Interviewer: The target is a ribosome-associated protein from Clostridia: MPSKNVPITTPSIRLDQFLKWAGIAATGGQAKEMIAGGLVRVNGQTEKRRSHPIGPGDEVEIKGDSYKLTAAPVD

The starting antibody Fv, numbered sequentially along its heavy (HC) and light (LC) chains, is: VH: EVQLLESGGGLVQPGGSLRLSCAASGFTFENYAMSWVRQAPGKGLEWVSAILFNGDNTYYADSVKGRFTISRDNSKNTLYLQMNSLRAEDTAVYYCAKNEPIGNALGFWGQGTLVTVSS VL: DIQMTQSPSSLSASVGDRVTITCRASQSIDDDLNWYQQKPGKAPKLLIYAAKNLRSGVPSRFSGSGSGTDFTLTISSLQPEDFATYYCQQTYTNDGTFGQGTKVEIK

Predicted complex (target, then binder):
């Protein structure tokens, strides 16, 4: 039920890259299939473009799990 | 500045075990995935293992799966590699590396620690 | 398993030459391809990430191109400090396979 926070250190990240970074997908192919198959929602809307940019404040939902992108400090 | 310092390498007999450590500083360790990469003397780079930022997901090369365990202690800014059932072909310099979100690239590397597996 | 094949295995070139190194994946990896430089006795250094993106601080004579299965690293005007071995790496899968390396020697 609660969102998992996932830190990113960039202003944006592609949706497919995010799925790999967060551990939701093990491969780019898996990420691509999930997205194209309509399994992924961004801010409540189904997103089918794997290159769709997301950033801090956005929320990704897949299979009932929710992930909130947070801004990590620039190192 | 980002610094990664590997330790724990040494000489070990086949079938033995070693635990490698990588002390991290200059960045917020808990926000980054980390990797181990090895290089046998005179050979190319071989990816060994990776662990995601919170430790929940781990990945291994087939050549080490079941024998090596990657772990991290975010409170100590330290990455670990437990190596069991060591074989001669595991002889290599082992590098600790910091993953970047874009491209999952290895943006920063330690200087490596040598593991020698020999009778 | 994704196999990464680099060519050539080694090359020799003069200062000022354009140098091209190729990397071929056994299946499409989209743009999930990184390039590294390694000098003898040193750790590798990231040059190019996601096929085409030059890392901050890397000289502009380095560039990357390609997508899918065929990728190229180009050094537009070879300098004495570019003597090194170059590696590609796919990150399409989490097991991050490297190419065999290309050794660049300066005449």
């Amino acid at each position: 039920m609660p969102s998992k926070n996932v830190p990113i250190t960039t202003p944006s990240i592609r949706l497919d890259q995010f799925l790999k970074w967060a551990g939701i997908a093990a491969t780019g192919g898996q990420a691509k299939e999930m997205i194209a198959g309509g399994l992924v929602r961004v801010n409540g809307q189904t997103e089918k473009r794997r290159s769709h940019p997301i950033g801090p404040g956005d929320e990704v939902e897949i299979k009932g799990d929710s992930y909130k992108l947070t801004a990590a400090p620039v190192d | 500045e980002v610094q990664l310092l590997e330790s724990g390498g040494g000489l070990v007999q086949p079938g033995g075990s070693l635990r490698l450590s990588c002390a991290a500083s200059g960045f917020t360790f808990e926000n980054y995935a980390m990797s181990w990469v090895r290089q046998a003397p005179g050979k190319g780079l071989e990816w060994v293992s990776a662990i995601l930022f919170n430790g929940d997901n781990t990945y291994y090369a087939d050549s080490v799966k079941g024998r090596f365990t990657i772990s991290r202690d975010n409170s100590k800014n330290t990455l670990y590699l437990q190596m069991n059932s060591l074989r001669a072909e595991d002889t290599a310099v082992y590098y600790c590396a910091k993953n970047e979100p874009i491209g999952n690239a290895l943006g920063f590397w330690g200087q490596g620690t040598l593991v020698t597996v020999s009778s | 398993d994704i196999q990464m094949t680099q060519s050539p295995s080694s090359l020799s070139a003069s200062v000022g030459d354009r140098v091209t190194i190729t990397c071929r994946a056994s299946q499409s990896i989209d743009d999930d391809l990184n390039w590294y430089q390694q000098k003898p006795g040193k750790a590798p250094k990231l040059l190019i990430y996601a096929a085409k993106n030059l890392r901050s601080g890397v000289p502009s004579r380095f560039s990357g191109s390609g997508s899918g299965t065929d990728f190229t690293l180009t050094i537009s005007s070879l300098q004495p400090e570019d003597f090194a071995t170059y590696y590609c790496q796919q990150t399409y899968t989490n097991d991050g396979t490297f190419g065999q390396g290309t050794k660049v020697e300066i005449k």

Designer: All structures and effects here are computed, not measured by experiment.

Interviewer: The first mutant has valine in place of HC Asn31, isoleucine in place of HC Phe53, tryptophan in place of LC Tyr92 and serine in place of LC Asn94. On the target, the old residues touch Pro7 and Ala72, Val6 and Pro7, Gly28 and Gly29, and Ala26, respectively. Is binding better or worse?

Designer: Better, by prediction, so this becomes the parent. The valine adds target Thr9, and the isoleucine trades Val6 for Trp21. The tryptophan still covers both glycines but loses a hydrogen bond to Gly29, while the serine keeps only the bond to Ala26. Better hydrophobic fit may help, but no edit can be singled out.

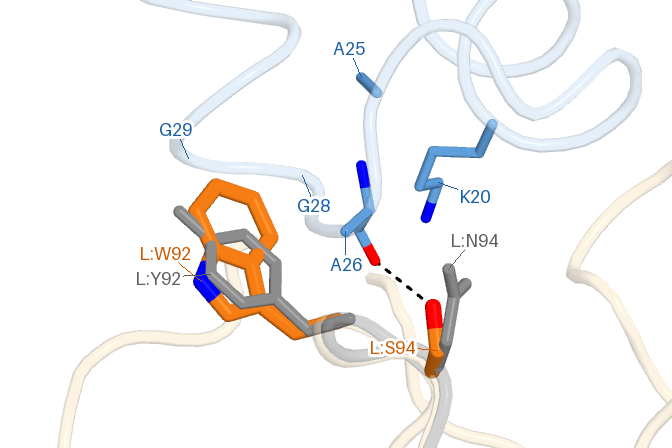
Tryptophan in place of LC Tyr92 and serine in place of LC Asn94 near Ala26, Gly28 and Gly29, with old side chains gray, new ones orange and target residues blue. Throughout, dashed lines are the polar contacts of just the one model drawn; the text goes by what most predictions agree on, which may be fewer bonds.

Interviewer: HC Ile53 rests against target Pro7 and Trp21. How does leucine in its place alter recognition?

Designer: Predicted recognition is about unchanged, so the parent stays. Leucine reaches the same residues, suggesting that either branching pattern fits.

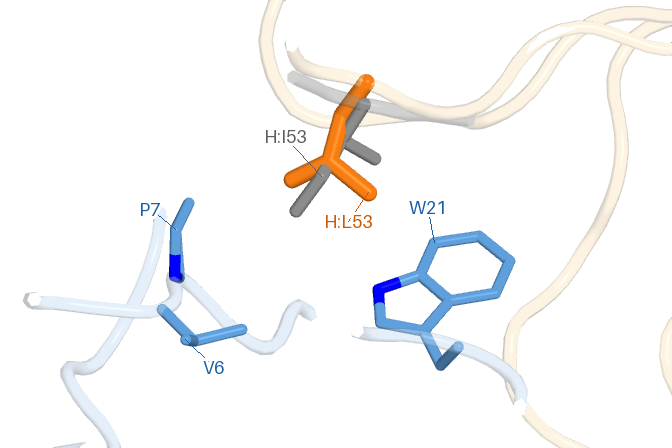
Leucine in place of HC Ile53, near target Val6, Pro7 and Trp21.

Interviewer: HC Leu52 grazes target Lys20 through Gly23, and HC Ile102 grazes Thr10 and Gln17. Do tyrosine and leucine in their respective places improve binding?

Designer: No, predicted binding worsens. The tyrosine remains marginal, the leucine settles against target Thr10, and HC Val31 loses Thr9. With other contacts gained nearby, the cause is unclear.

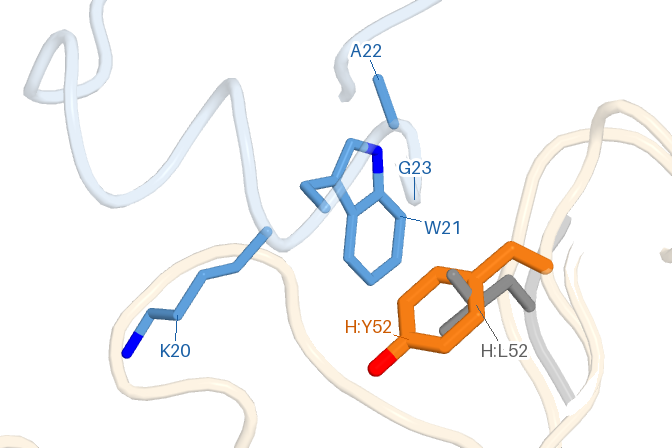
Tyrosine in place of HC Leu52, near target Lys20 through Gly23.

Interviewer: HC Pro101 lies against target Trp21, and LC Asp32 forms a salt bridge with Lys20. Do lysine in place of the proline and glycine in place of the aspartate make the antibody stickier?

Designer: No, it is predicted to be far less sticky, with no reliable binding position. Removing an acid and adding a base may be costly against this lysine- and arginine-bearing site.

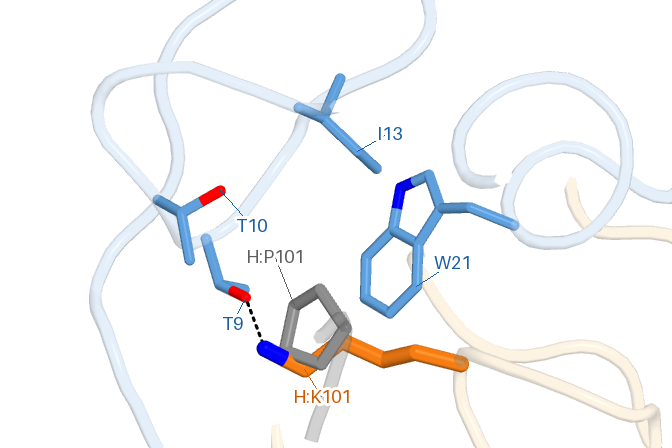
Lysine in place of HC Pro101, near target Thr10, Ile13 and Trp21.

Interviewer: HC Tyr32 hydrogen-bonds to target Thr9 and Asp75, and LC Trp92 covers Gly28 and Gly29. Do valine in place of the tyrosine and histidine in place of the tryptophan raise, lower or preserve binding?

Designer: They lower predicted binding sharply, leaving the arrangement uncertain. Valine lacks the hydroxyl and histidine offers a smaller ring, so either could be responsible.

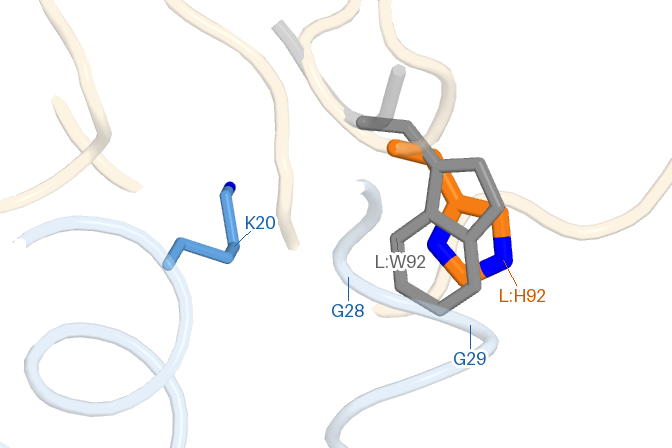
Histidine in place of LC Trp92, near target Lys20, Gly28 and Gly29.

Interviewer: Take glutamine in place of HC Glu100, which skims target Trp21, and valine in place of HC Pro101, which presses against it. Is binding intact?

Designer: Yes, essentially untouched in the prediction, and the parent stays. Valine keeps Trp21 and adds target Ile13, but HC Tyr32 loses its Thr9 bond and HC Asn99 leaves Trp21. Gains and losses may cancel.

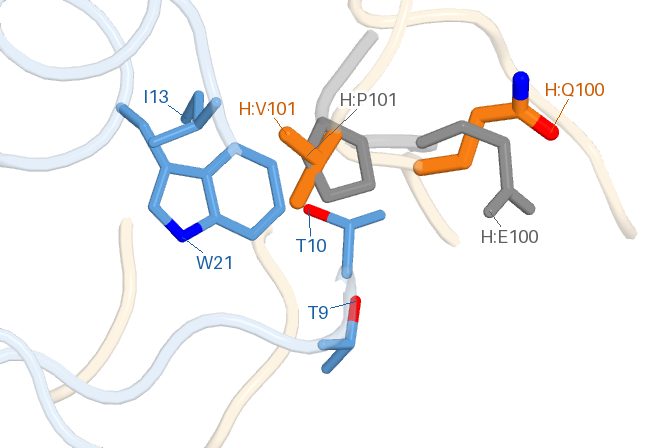
Valine in place of HC Pro101 and glutamine in place of HC Glu100, near target Ile13 and Trp21.

Interviewer: HC Tyr59 brushes target Ala26, and HC Ile102 brushes Thr10 and Gln17. Tell me whether asparagine and leucine in their respective places leave binding better or worse.

Designer: Neither; predicted binding about equals the parent's, so neither is kept. The asparagine finds no lasting partner, and the leucine again meets target Thr10. That points tentatively to HC Tyr52 as the earlier problem.

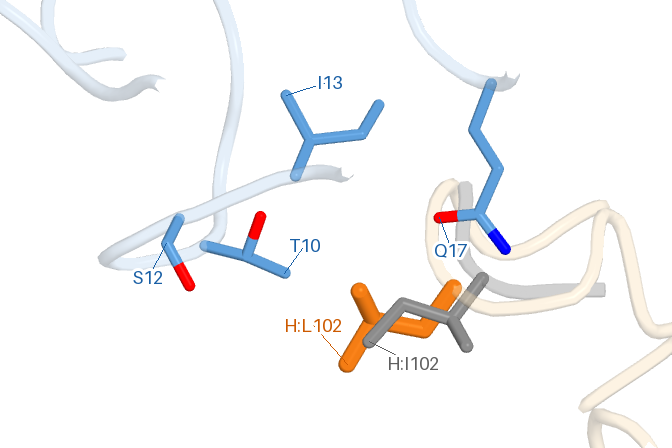
Leucine in place of HC Ile102, near target Thr10 and Gln17.

Interviewer: Next come tyrosine in place of HC Phe27, proline in place of HC Ala33, aspartate in place of HC Glu100 and methionine in place of HC Pro101. The phenylalanine touches target Asp75, and the others border Trp21. How does recognition change?

Designer: Hardly at all, as modelled, so the parent stands. Methionine reaches target Ile8, Thr10, Ile13 and Trp21, while proline and aspartate keep their predecessors' contacts. Tyrosine only skims Asp75, however, and HC Tyr32 and HC Asn99 lose contacts again, perhaps offsetting the gain.

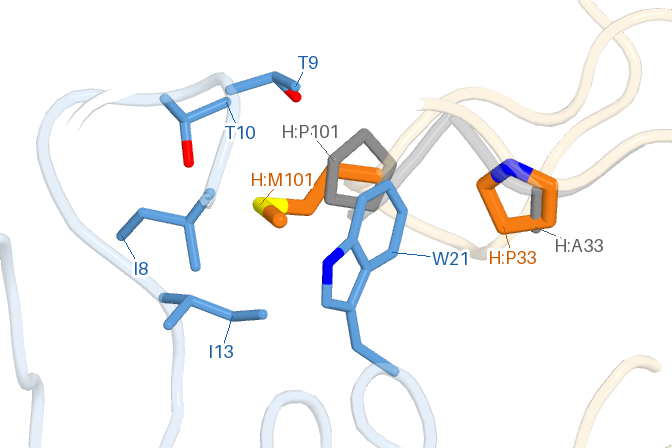
Methionine in place of HC Pro101 and proline in place of HC Ala33, near target Ile8, Ile13 and Trp21.

Interviewer: Consider methionine in place of HC Phe27, leucine in place of HC Val31, valine in place of HC Asn57 and aspartate in place of LC Ser94. In order, the originals touch target Asp75; Pro7, Thr9 and Ala72; Ala22 and Gly23, faintly; and Ala26. Does this improve binding?

Designer: No, predicted binding is much worse. No dependable complex emerges, so contacts cannot identify the culprit.

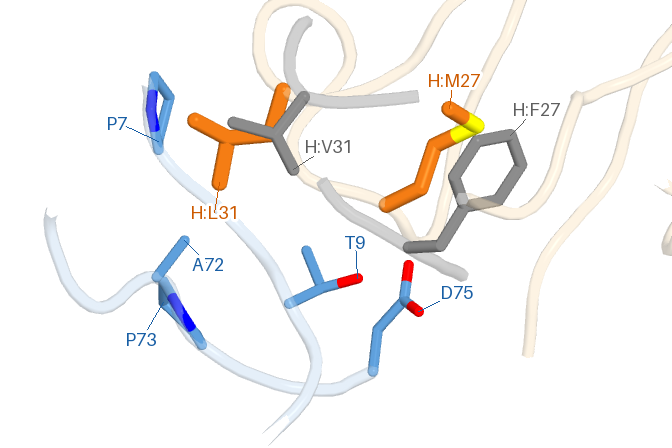
Leucine in place of HC Val31 and methionine in place of HC Phe27, near target Pro7, Ala72 and Asp75.

Interviewer: Does arginine in place of HC Ala33, which sits against target Trp21, make the antibody stickier?

Designer: Yes, stickier by prediction, and this is the new parent. Arginine keeps the Trp21 contact and hydrogen-bonds to the backbone of target Lys20, while LC Asp30 gains a salt bridge to Arg14. These bonds plausibly outweigh packing lost at HC Val31 and HC Ile53.

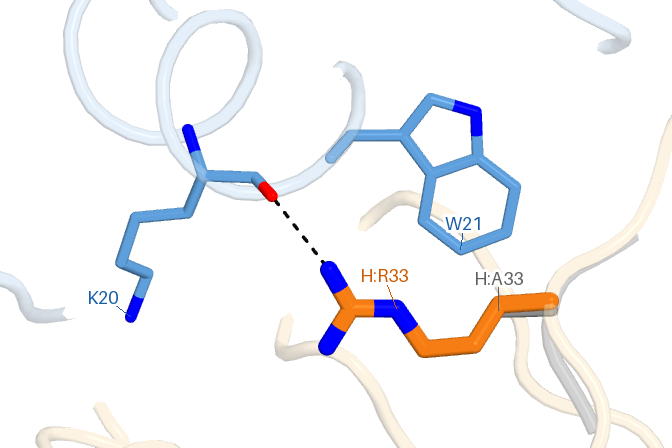
Arginine in place of HC Ala33, near target Lys20 and Trp21.

Interviewer: HC Val31 now touches target Pro7 and Ala72, and HC Arg33 holds Lys20 and Trp21. Indicate whether threonine and tyrosine in their respective places raise, lower or preserve binding.

Designer: They greatly lower computed binding, and the antibody cannot be placed reliably. A rigid ring may crowd target Trp21, or threonine may be too polar beside Pro7.

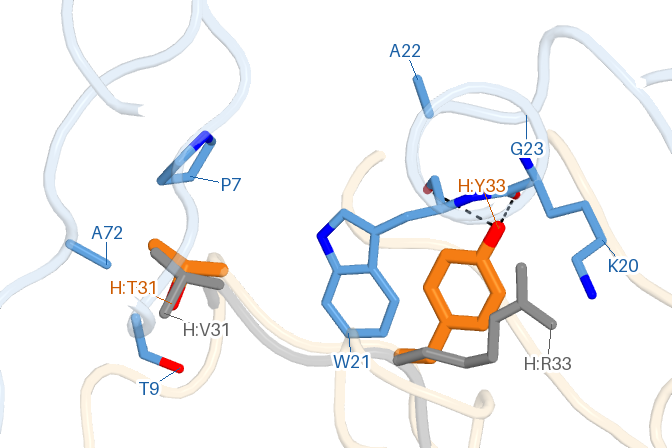
Threonine in place of HC Val31 and tyrosine in place of HC Arg33, near target Pro7, Lys20 and Trp21.

Interviewer: What about asparagine in place of that same HC Arg33, with aspartate in place of LC Thr93, which touches target Thr27? Is binding intact?

Designer: Yes, and it is predicted to improve, so both edits enter the parent. Asparagine lies against target Trp21 and bonds to its backbone, aspartate keeps Thr27, and LC Trp92 gains a bond to Lys20. A compact hydrogen-bond donor may fit well here, though either edit could contribute.

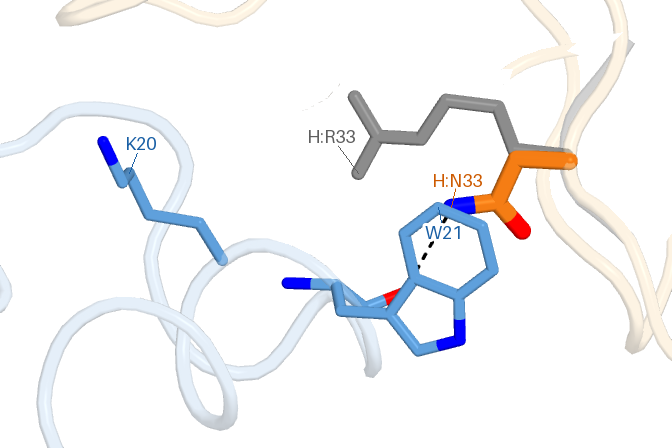
Asparagine in place of HC Arg33, near target Lys20 and Trp21.

Interviewer: HC Ile102 now rests on target Thr10, and HC Gly103 skims Gln17. Is binding better or worse with glutamate in place of the isoleucine and serine in place of the glycine?

Designer: Better in the prediction, making this the parent. Both new residues make only faint contact, but HC Tyr32 bonds to target Asp75, HC Asn104 meets Trp21, and LC Asp32 bonds to Gln17. The benefit may be indirect, through how the loop sits.

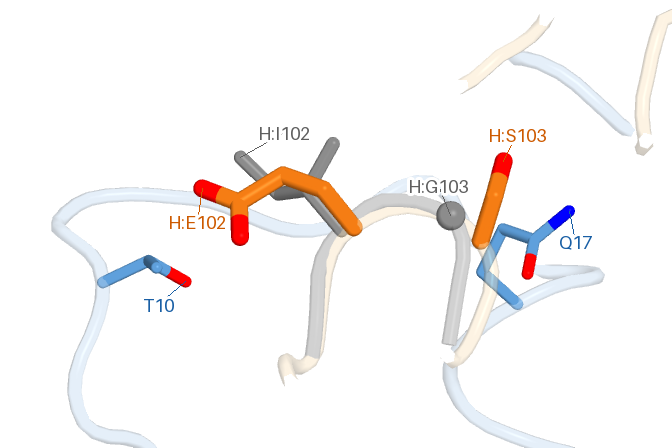
Glutamate in place of HC Ile102 and serine in place of HC Gly103, near target Thr10 and Gln17.

Interviewer: HC Asn33 bonds to target Trp21, and HC Pro101 touches Thr10 and Trp21. How do arginine and aspartate in their respective places alter recognition?

Designer: Predicted recognition worsens. Aspartate hydrogen-bonds to target Thr9 and Thr10, but arginine makes no backbone bond, HC Tyr32 loses its bonds to Thr9 and Asp75, and HC Phe27 leaves Asp75. The new bonds may not repay those losses and the cost of burying a charge.

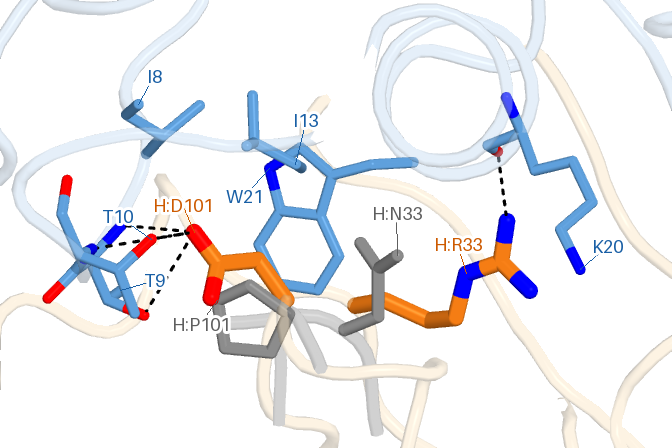
Aspartate in place of HC Pro101 and arginine in place of HC Asn33, near target Thr9, Thr10 and Trp21.

Interviewer: The parent's HC Phe27 touches target Asp75, and HC Asn33 bonds to the Trp21 backbone. Do tryptophan in place of the phenylalanine and glutamate in place of the asparagine improve binding?

Designer: No, binding is expected to be far worse, with no trustworthy structure. Charged glutamate cannot donate a hydrogen bond as asparagine can, and tryptophan may be too bulky; either might explain it.

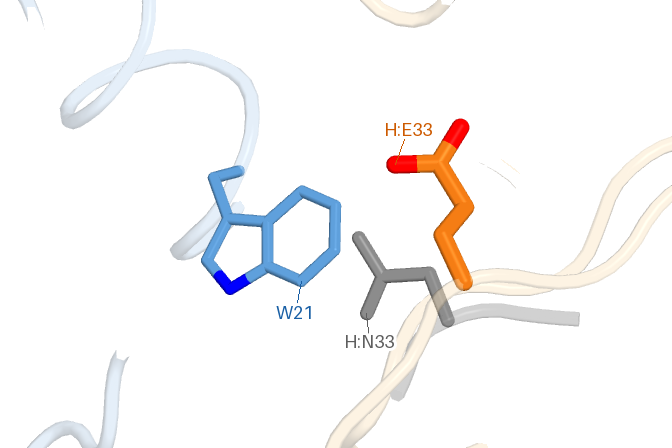
Glutamate in place of HC Asn33, near target Trp21.

Interviewer: Which design is best overall?

Designer: The current parent, predicted to bind far better than the start. It carries forward HC Val31, HC Asn33, HC Ile53, HC Glu102, HC Ser103, LC Trp92, LC Asp93 and LC Ser94: VH: EVQLLESGGGLVQPGGSLRLSCAASGFTFEVYNMSWVRQAPGKGLEWVSAILINGDNTYYADSVKGRFTISRDNSKNTLYLQMNSLRAEDTAVYYCAKNEPESNALGFWGQGTLVTVSS VL: DIQMTQSPSSLSASVGDRVTITCRASQSIDDDLNWYQQKPGKAPKLLIYAAKNLRSGVPSRFSGSGSGTDFTLTISSLQPEDFATYYCQQTWDSDGTFGQGTKVEIK

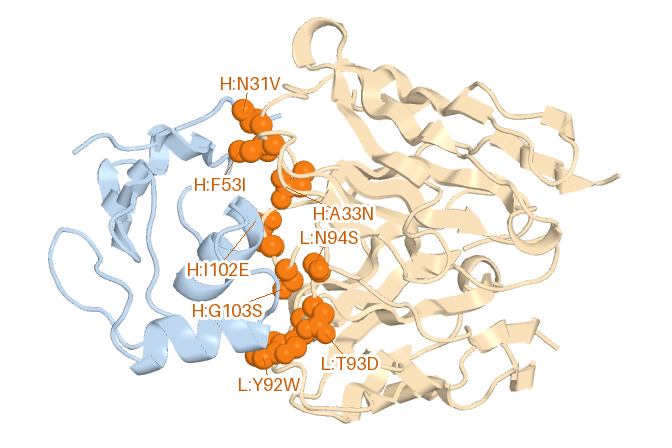
The final complex, with the target pale blue, the antibody pale orange and side chains that differ from the start as orange spheres.

Interviewer: What does this target want from a binder?

Designer: The predictions favor surrounding target Trp21, with a hydrogen-bond donor at HC position 33 reaching the nearby backbone and a nonpolar residue such as proline at HC position 101. They favor aliphatic side chains at HC positions 31 and 53 against target Pro7, and HC Tyr32 linking Thr9 to Asp75, which also meets HC Phe27 and HC Lys98.

On the LC, they favor aspartates at positions 30 to 32 facing target Arg14, Arg50 and Lys20, a broad aromatic ring at position 92 over Gly28 and Gly29, and a small polar residue at position 94 beside Ala26.

They disfavor mutants with a charge at HC position 101, tyrosine or glutamate at HC position 33, or tyrosine at HC position 52, and those lacking HC Tyr32 or LC Asp32, though each warning comes from combined edits. Extra contacts at one position bring no assured gain in predicted binding when neighbouring ones are lost.